Editing a minibinder against the transcriptional repressor NrdR

Target, NrdR from Nitrosomonadales (possibly a single domain): MKCPFCGTDDTQVVDSRVNDEGNSIRRRRRCSECDKRFTTYESVELTLPQVVKQNGKREDFSRNKLHQSLSRALHKRPVPVEYIDQAIERIIQKVLAYGEKEITARELGEKTMKL

Starting binder, 94 residues: RRREIERLREEARRKIEELRRRLRRKRRRGEDEPDDDDWRLIREIIELIIKIAKANKKSEAAIIAKIAIAGAILAVILAYGDDDKAFEAFIETL

A model of the two together, with the target as the first chain:
Amino acid sequence: MKCPFCGTDDTQVVDSRVNDEGNSIRRRRRCSECDKRFTTYESVELTLPQVVKQNGKREDFSRNKLHQSLSRALHKRPVPVEYIDQAIERIIQKVLAYGEKEITARELGEKTMKL
Amino acid sequence: RRREIERLREEARRKIEELRRRLRRKRRRGEDEPDDDDWRLIREIIELIIKIAKANKKSEAAIIAKIAIAGAILAVILAYGDDDKAFEAFIETL
């Protein structure tokens, strides 16, 4: 990885830590040329499938769109934010476990029946 | 108490079917966004789910979890479509 300060390609990892959830790695790096230190984060790139609507049109699966719809549906209800986040994460995990590049609205509905 | 729960379930089912009809009509007209009346109906359905859970003497944590699950199903319906399977899942939360 190039040093963001001097542009040399000679940087070294001096420390790596996995976060508590196991889904991100924090790395401390040191440049061999200018001796400056910096931090990088590494995570798995997971691609959410496109949703194929009943009319045949395709839409990207949007975490933010789900969050907005759920928050609006529960407006002024005493539902802690962590329950909202957990419900969305459950949907996301089921969609990712499906493992295809596309998911139909029918299949998405079937995945939500098991929450 | 048993008859009250069944009455609340039936009312909730009727409102869910009304929401289904409203969203399908909007789709046929090319409209994708819920209007204020749709959101009012949604909140009424959530209220009924709460009443049913309380009538079944569910713990407060169980009521909150049921609301979150119902909301998640609804968010999928609103964001991505009105497929019959999603509405069946919504009815099953009752």
């Amino acid at each position: 990885m190039k040093c963001p300060f001097c542009g040399t390609d000679d940087t070294q990892v001096v420390d790596s830590r996995v976060n508590d959830e196991g889904n991100s790695i924090r790395r401390r790096r040191r440049c061999s040329e200018c001796d400056k230190r910096f931090t990088t984060y590494e995570s798995v790139e997971l691609t959410l499938p496109q949703v194929v609507k009943q009319n045949g049109k395709r839409e990207d699966f949007s975490r933010n769109k789900l969050h907005q719809s759920l928050s609006r549906a529960l407006h002024k209800r005493p539902v802690p934010v962590e329950y909202i986040d957990q419900a969305i994460e459950r949907i996301i995990q089921k969609v990712l476990a499906y493992g295809e590049k596309e998911i139909t609205a029918r299949e998405l509905g079937e995945k939500t029946m098991k929450l | 108490r048993r008859r009250e729960i069944e009455r609340l379930r039936e009312e909730a089912r009727r409102k869910i079917e009304e929401l289904r009809r409203r969203l399908r009509r909007k789709r046929r007209r090319g409209e994708d966004e819920p209007d204020d009346d749709d959101w009012r109906l949604i909140r009424e359905i959530i209220e009924l789910i709460i009443k049913i859970a309380k009538a079944n003497k569910k713990s407060e944590a169980a009521i909150i979890a049921k609301i979150a699950i119902a909301g998640a199903i609804l968010a999928v319906i609103l964001a991505y479509g009105d497929d019959d399977k999603a509405f069946e899942a919504f009815i099953e939360t009752l």

The site is a mostly helical surface with a hydrophobic middle, including target L66, L70, I91 and L108, flanked by target arginines R72, R77 and R106. Binder helix 3 lies across the middle, helix 2 faces target R72, A73 and R77, and helix 4 reaches target G109 and M113. All structures and outcomes here come from computational prediction, and real binding may differ. Each round edits the best design so far, called the template.

1. A61→E/A68→L comes out ahead in the prediction and becomes the template. On helix 3, alanine 68 reaches only target Y83, while leucine extends to I84 and A87 as well. Binder position 61 makes no lasting contact either way, so the added hydrophobic packing is the likelier cause, though the edits are not separated.

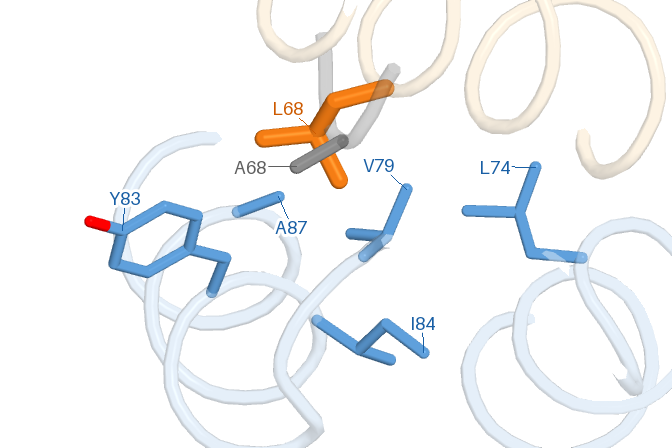
A68→L beside target Y83, I84 and A87, with the old side chain gray, the new one orange and target residues blue. Dashes in these pictures mark polar contacts in a single prediction; only those that persist from model to model count as bonds in the text.

2. E47→R/A72→P falls far behind, and the binder can no longer be placed reliably. Arginine puts a like charge where helix 2 had a salt bridge to target R77, and proline probably distorts helix 3. Either could be responsible.

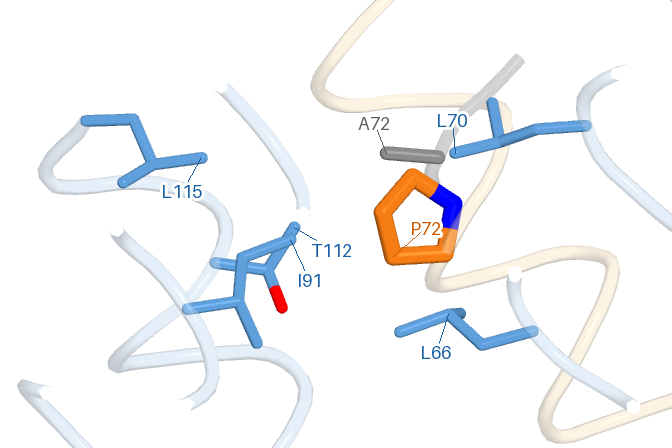
A72→P near target L70, I91, T112 and L115.

3. I64→K is expected to reduce affinity. The helix 3 isoleucine rests against target Y83, whereas lysine only grazes target P78 and V79. A flexible, charged side chain seems a poor match for this nonpolar patch.

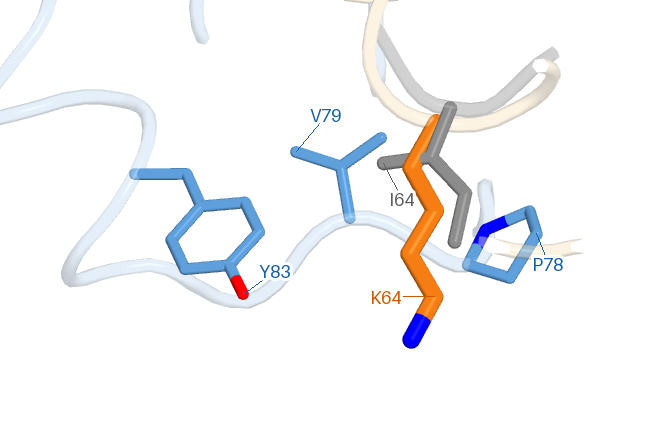
I64→K with target P78, V79 and Y83.

4. With A75→V/L78→F/D83→P, the design comes out behind. Valine adds target L66 to its helix 3 contacts, but phenylalanine gives up the leucine's packing on target S69, and the loop proline loses a light touch on target A105 and G109. Binder A79 also loses its backbone hydrogen bond to target K65. Extra bulk may shift the helix, but no single edit can be blamed.

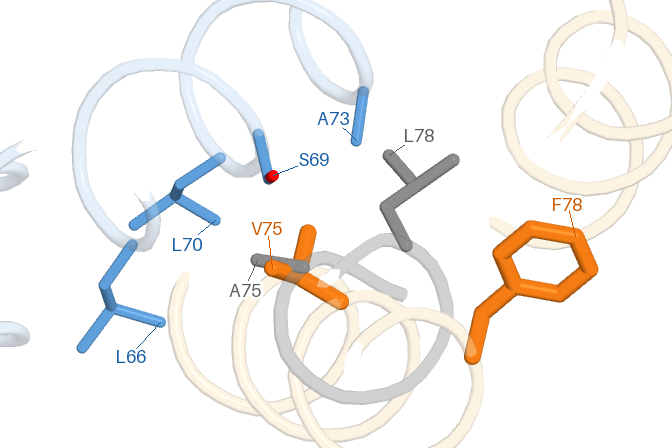
A75→V/L78→F facing target L66, S69, L70 and A73.

5. I42→F trails the template in the prediction. Both side chains meet target A73 from helix 2, so the ring finds no new partner, while binder I46 loses contact with target R77. The larger residue may be disturbing its neighbor.

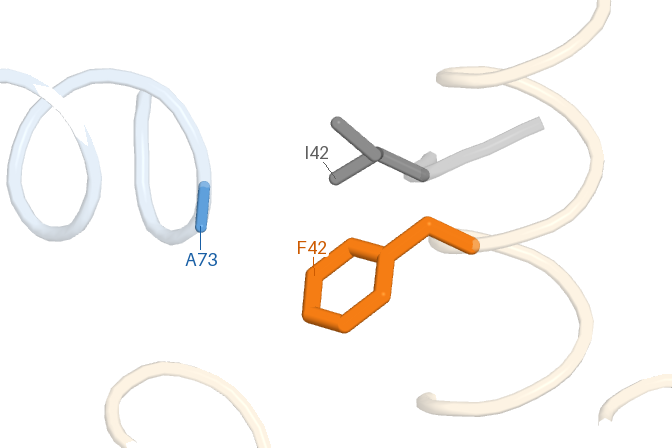
I42→F next to target A73.

6. A72→H is expected to reduce affinity sharply, and no dependable binding mode emerges. This helix 3 alanine sits just within reach of target L70, I91, T112 and L115. Such light contact can look like room to grow, but the space is probably too tight and nonpolar for an imidazole.

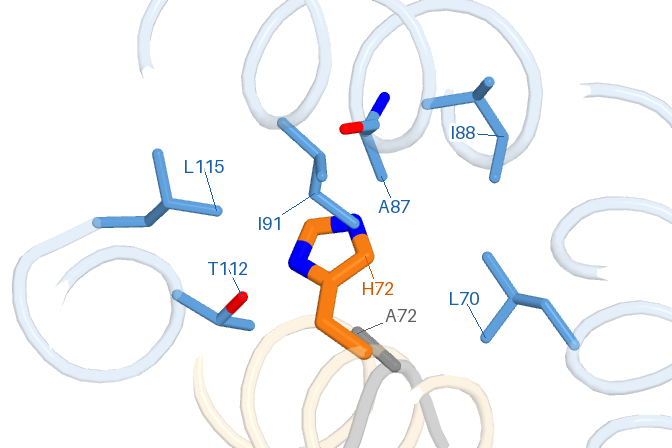
A72→H among target L70, A87, I91, T112 and L115.

7. I46→V comes out behind. Isoleucine on helix 2 lies against target A73 and R77, and valine, one carbon smaller, only skims them. That extra reach appears to matter.

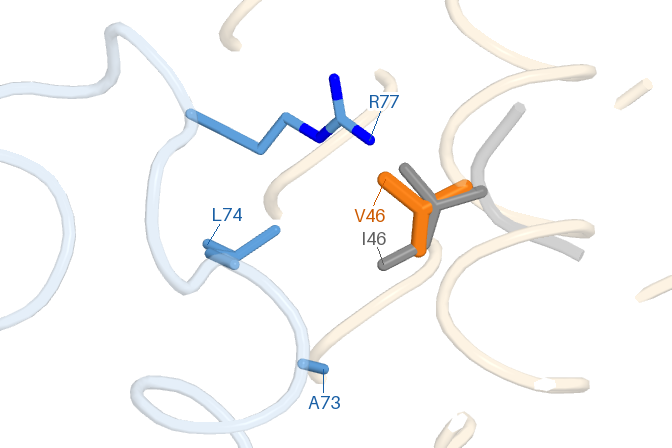
I46→V opposite target A73, L74 and R77.

8. Y80→L lands far behind, leaving the predicted complex uncertain. Near the end of helix 3, tyrosine contacts target V51, E59, L66 and L108 and hydrogen-bonds to the backbone of target S62. Leucine has neither the ring nor the hydroxyl, so it likely removes an anchor.

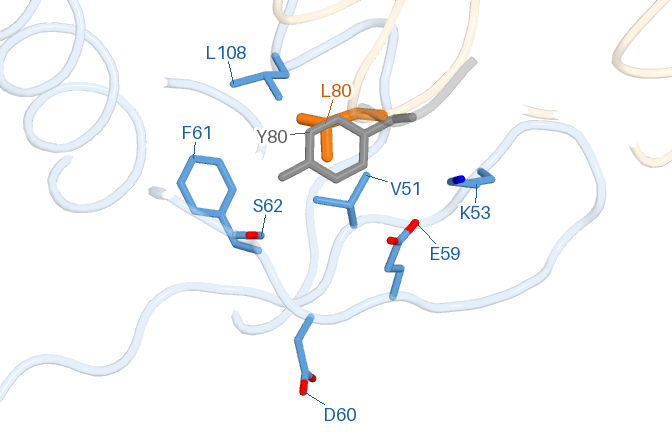
Y80→L with target V51, E59, S62 and L108.

9. For I46→Q, the prediction is reduced affinity. Glutamine still leans on target R77 and adds hydrogen bonds to it and to the target A73 backbone, but packing on A73 is lost, both here and from binder I42. The new bonds probably do not repay the cost of burying an amide.

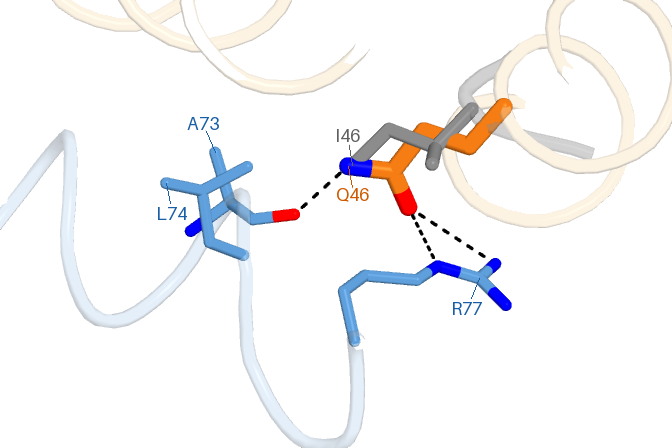
I46→Q beside target A73, L74 and R77.

10. A72→N comes out far behind, with no trustworthy placement of the binder. Asparagine is smaller than histidine but still brings a polar group toward target L70 and I91. Together with proline and histidine, it suggests a need for a small, nonpolar, helix-friendly residue.

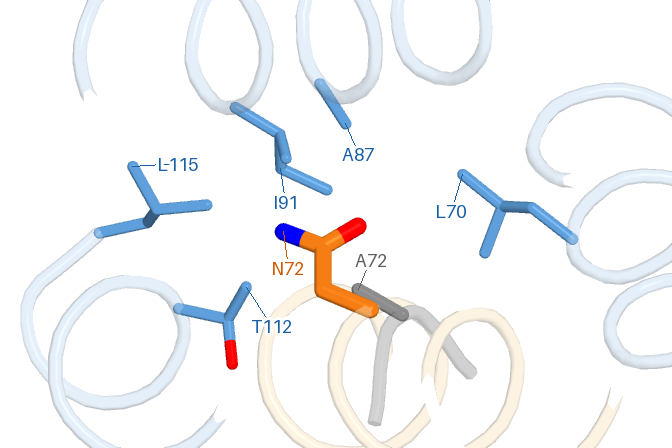
A72→N near target L70, A87, I91, T112 and L115.

11. I50→M is expected to enhance affinity and is carried forward. Both residues contact target R77, but elsewhere binder W39, I46 and D83 gain packing on target S69, L74 and R106, respectively. Unbranched methionine may let helix 2 settle more comfortably.

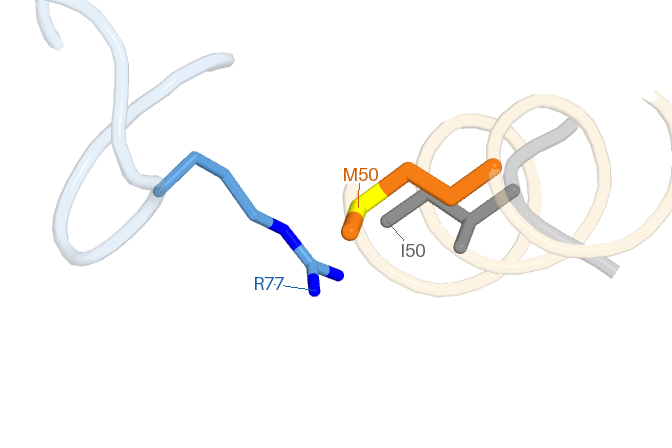
I50→M alongside target R77.

12. I46→Y drops far behind the new template. Tyrosine keeps target R77 and trades target L74 for A73, while binder W39, I42 and M50 each lose a contact, as if the ring props helix 2 away. Isoleucine seems to offer both suitable size and a nonpolar surface.

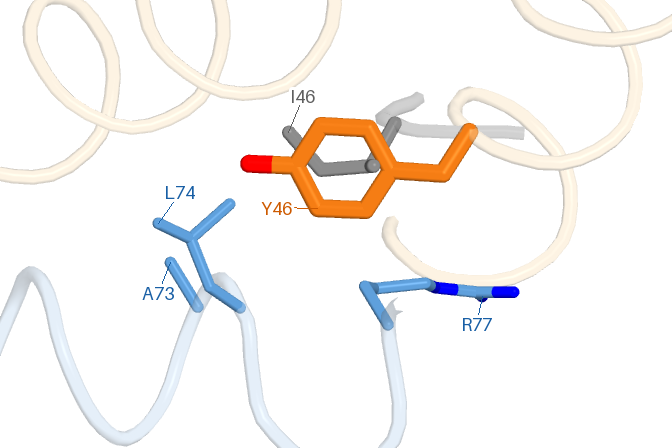
I46→Y facing target A73, L74 and R77.

13. The prediction puts D36→E/M50→F behind. On helix 2, the longer glutamate turns a glancing contact with target R72 into a salt bridge, but phenylalanine loses methionine's hold on target R77. Binder R43 also loses its backbone hydrogen bond with that arginine. The rigid ring is the likelier culprit, though neither edit is tested alone.

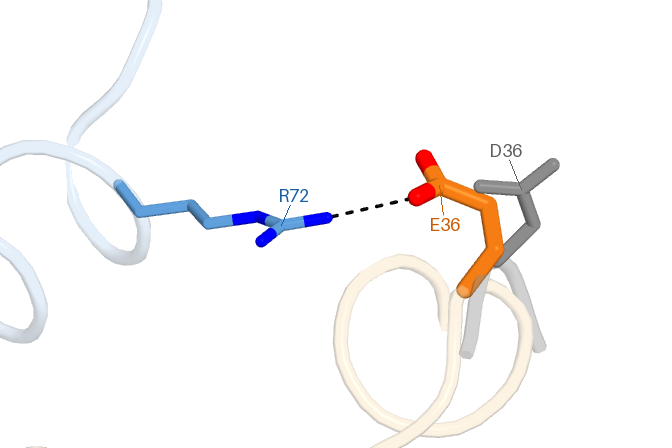
D36→E next to target R72.

14. E47→D/I69→T/D82→G comes out ahead, and all three edits enter the template. Aspartate preserves the salt bridge to target R77, threonine on helix 3 only brushes target M113 and L115 where isoleucine packed, and the loop glycine loses a backbone hydrogen bond to target Q54. Binder D36 gains a salt bridge to target R72, but with so much lost, the contacts do not explain the improvement.

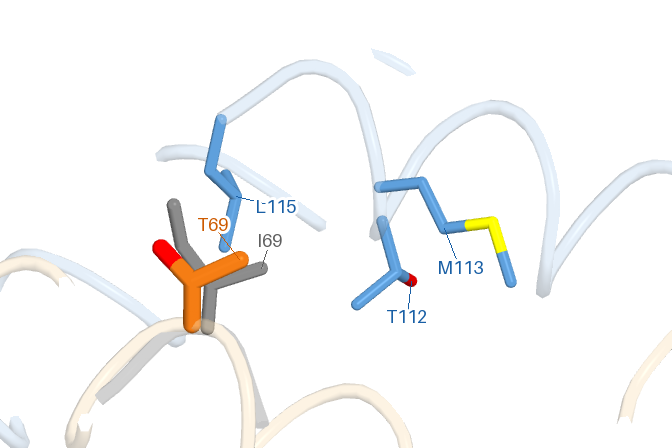
I69→T with target T112, M113 and L115.

15. With I73→L, affinity is expected to rise, and the edit is kept. Leucine on helix 3 retains target T112 and M113 and adds G109. Its branch sits farther from the backbone, which may help it fill the hollow beside that glycine, and it is also the better helix former.

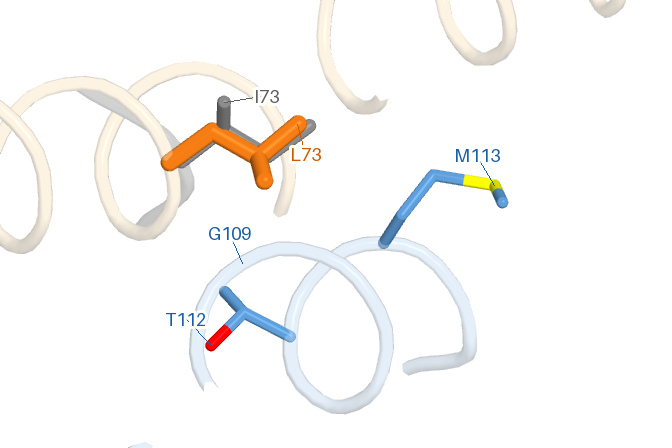
I73→L against target G109, T112 and M113.

16. A86→M moves ahead in the prediction and joins the template. The helix 4 alanine touches target G109, whereas methionine reaches target A105 and R106. Its long, flexible chain plausibly suits the alanine methyl and the arginine's aliphatic stem.

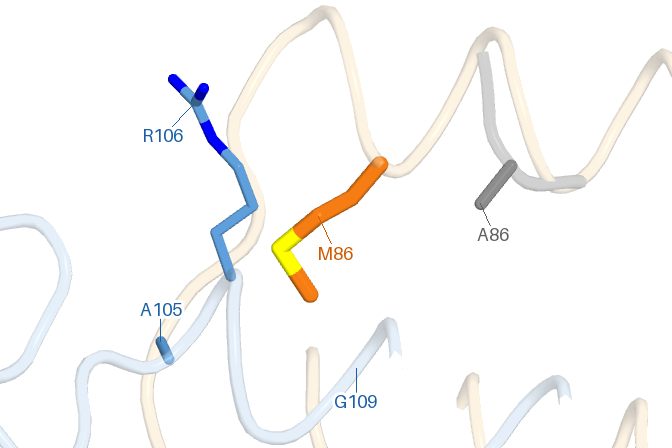
A86→M near target A105, R106 and G109, with the old binder laid onto the new pose.

17. I49→T/K57→G comes out about level, so the template stays. Neither position, one in helix 2 and one in a loop, engages the target consistently before or after, which fits the lack of change.

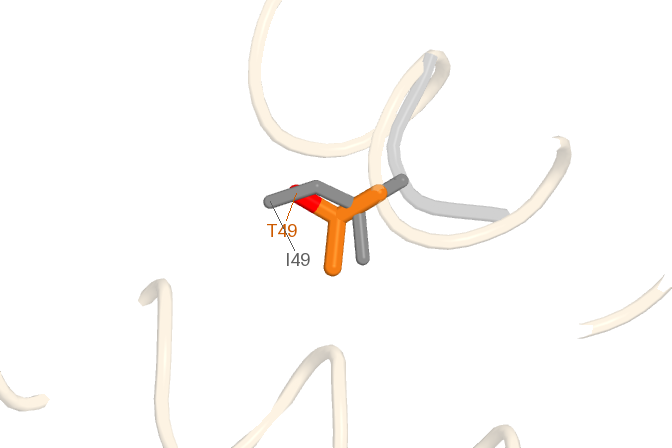
I49→T, with no target residue close enough to draw.

The best design is the round 16 template, far ahead of the start and with a confidently predicted interface. It carries E47→D/I50→M/A61→E/A68→L/I69→T/I73→L/D82→G/A86→M.

Final binder: RRREIERLREEARRKIEELRRRLRRKRRRGEDEPDDDDWRLIREIIDLIMKIAKANKKSEEAIIAKILTAGALLAVILAYGGDDKMFEAFIETL

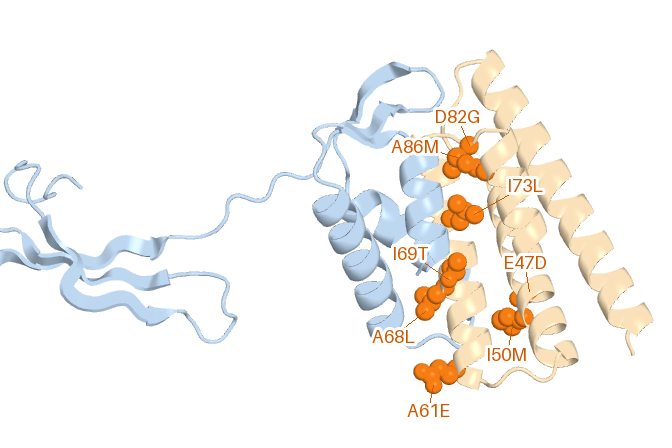
The final complex, with the target pale blue, the binder pale orange and side chains that differ from the start as orange spheres.

The predictions favor a largely hydrophobic helix 3 at the center of the interface: binder I64 and L68 against target V79 and Y83, binder L73 against target G109 and M113, a small alanine at binder position 72, and binder Y80 combining aromatic packing with a hydrogen bond. On helix 2 they favor aliphatic I42 and I46, a flexible M50, and acids at 36 and 47 to meet target R72 and R77. On helix 4, they favor methionine at 86, reaching target A105 and R106.

On the binder, they disfavor aromatic rings at 42, 46 and probably 50, a shorter or polar residue at 46, and lysine at 64. The predicted complex is least tolerant of larger polar residues at 72 and of exchanging Y80 for leucine.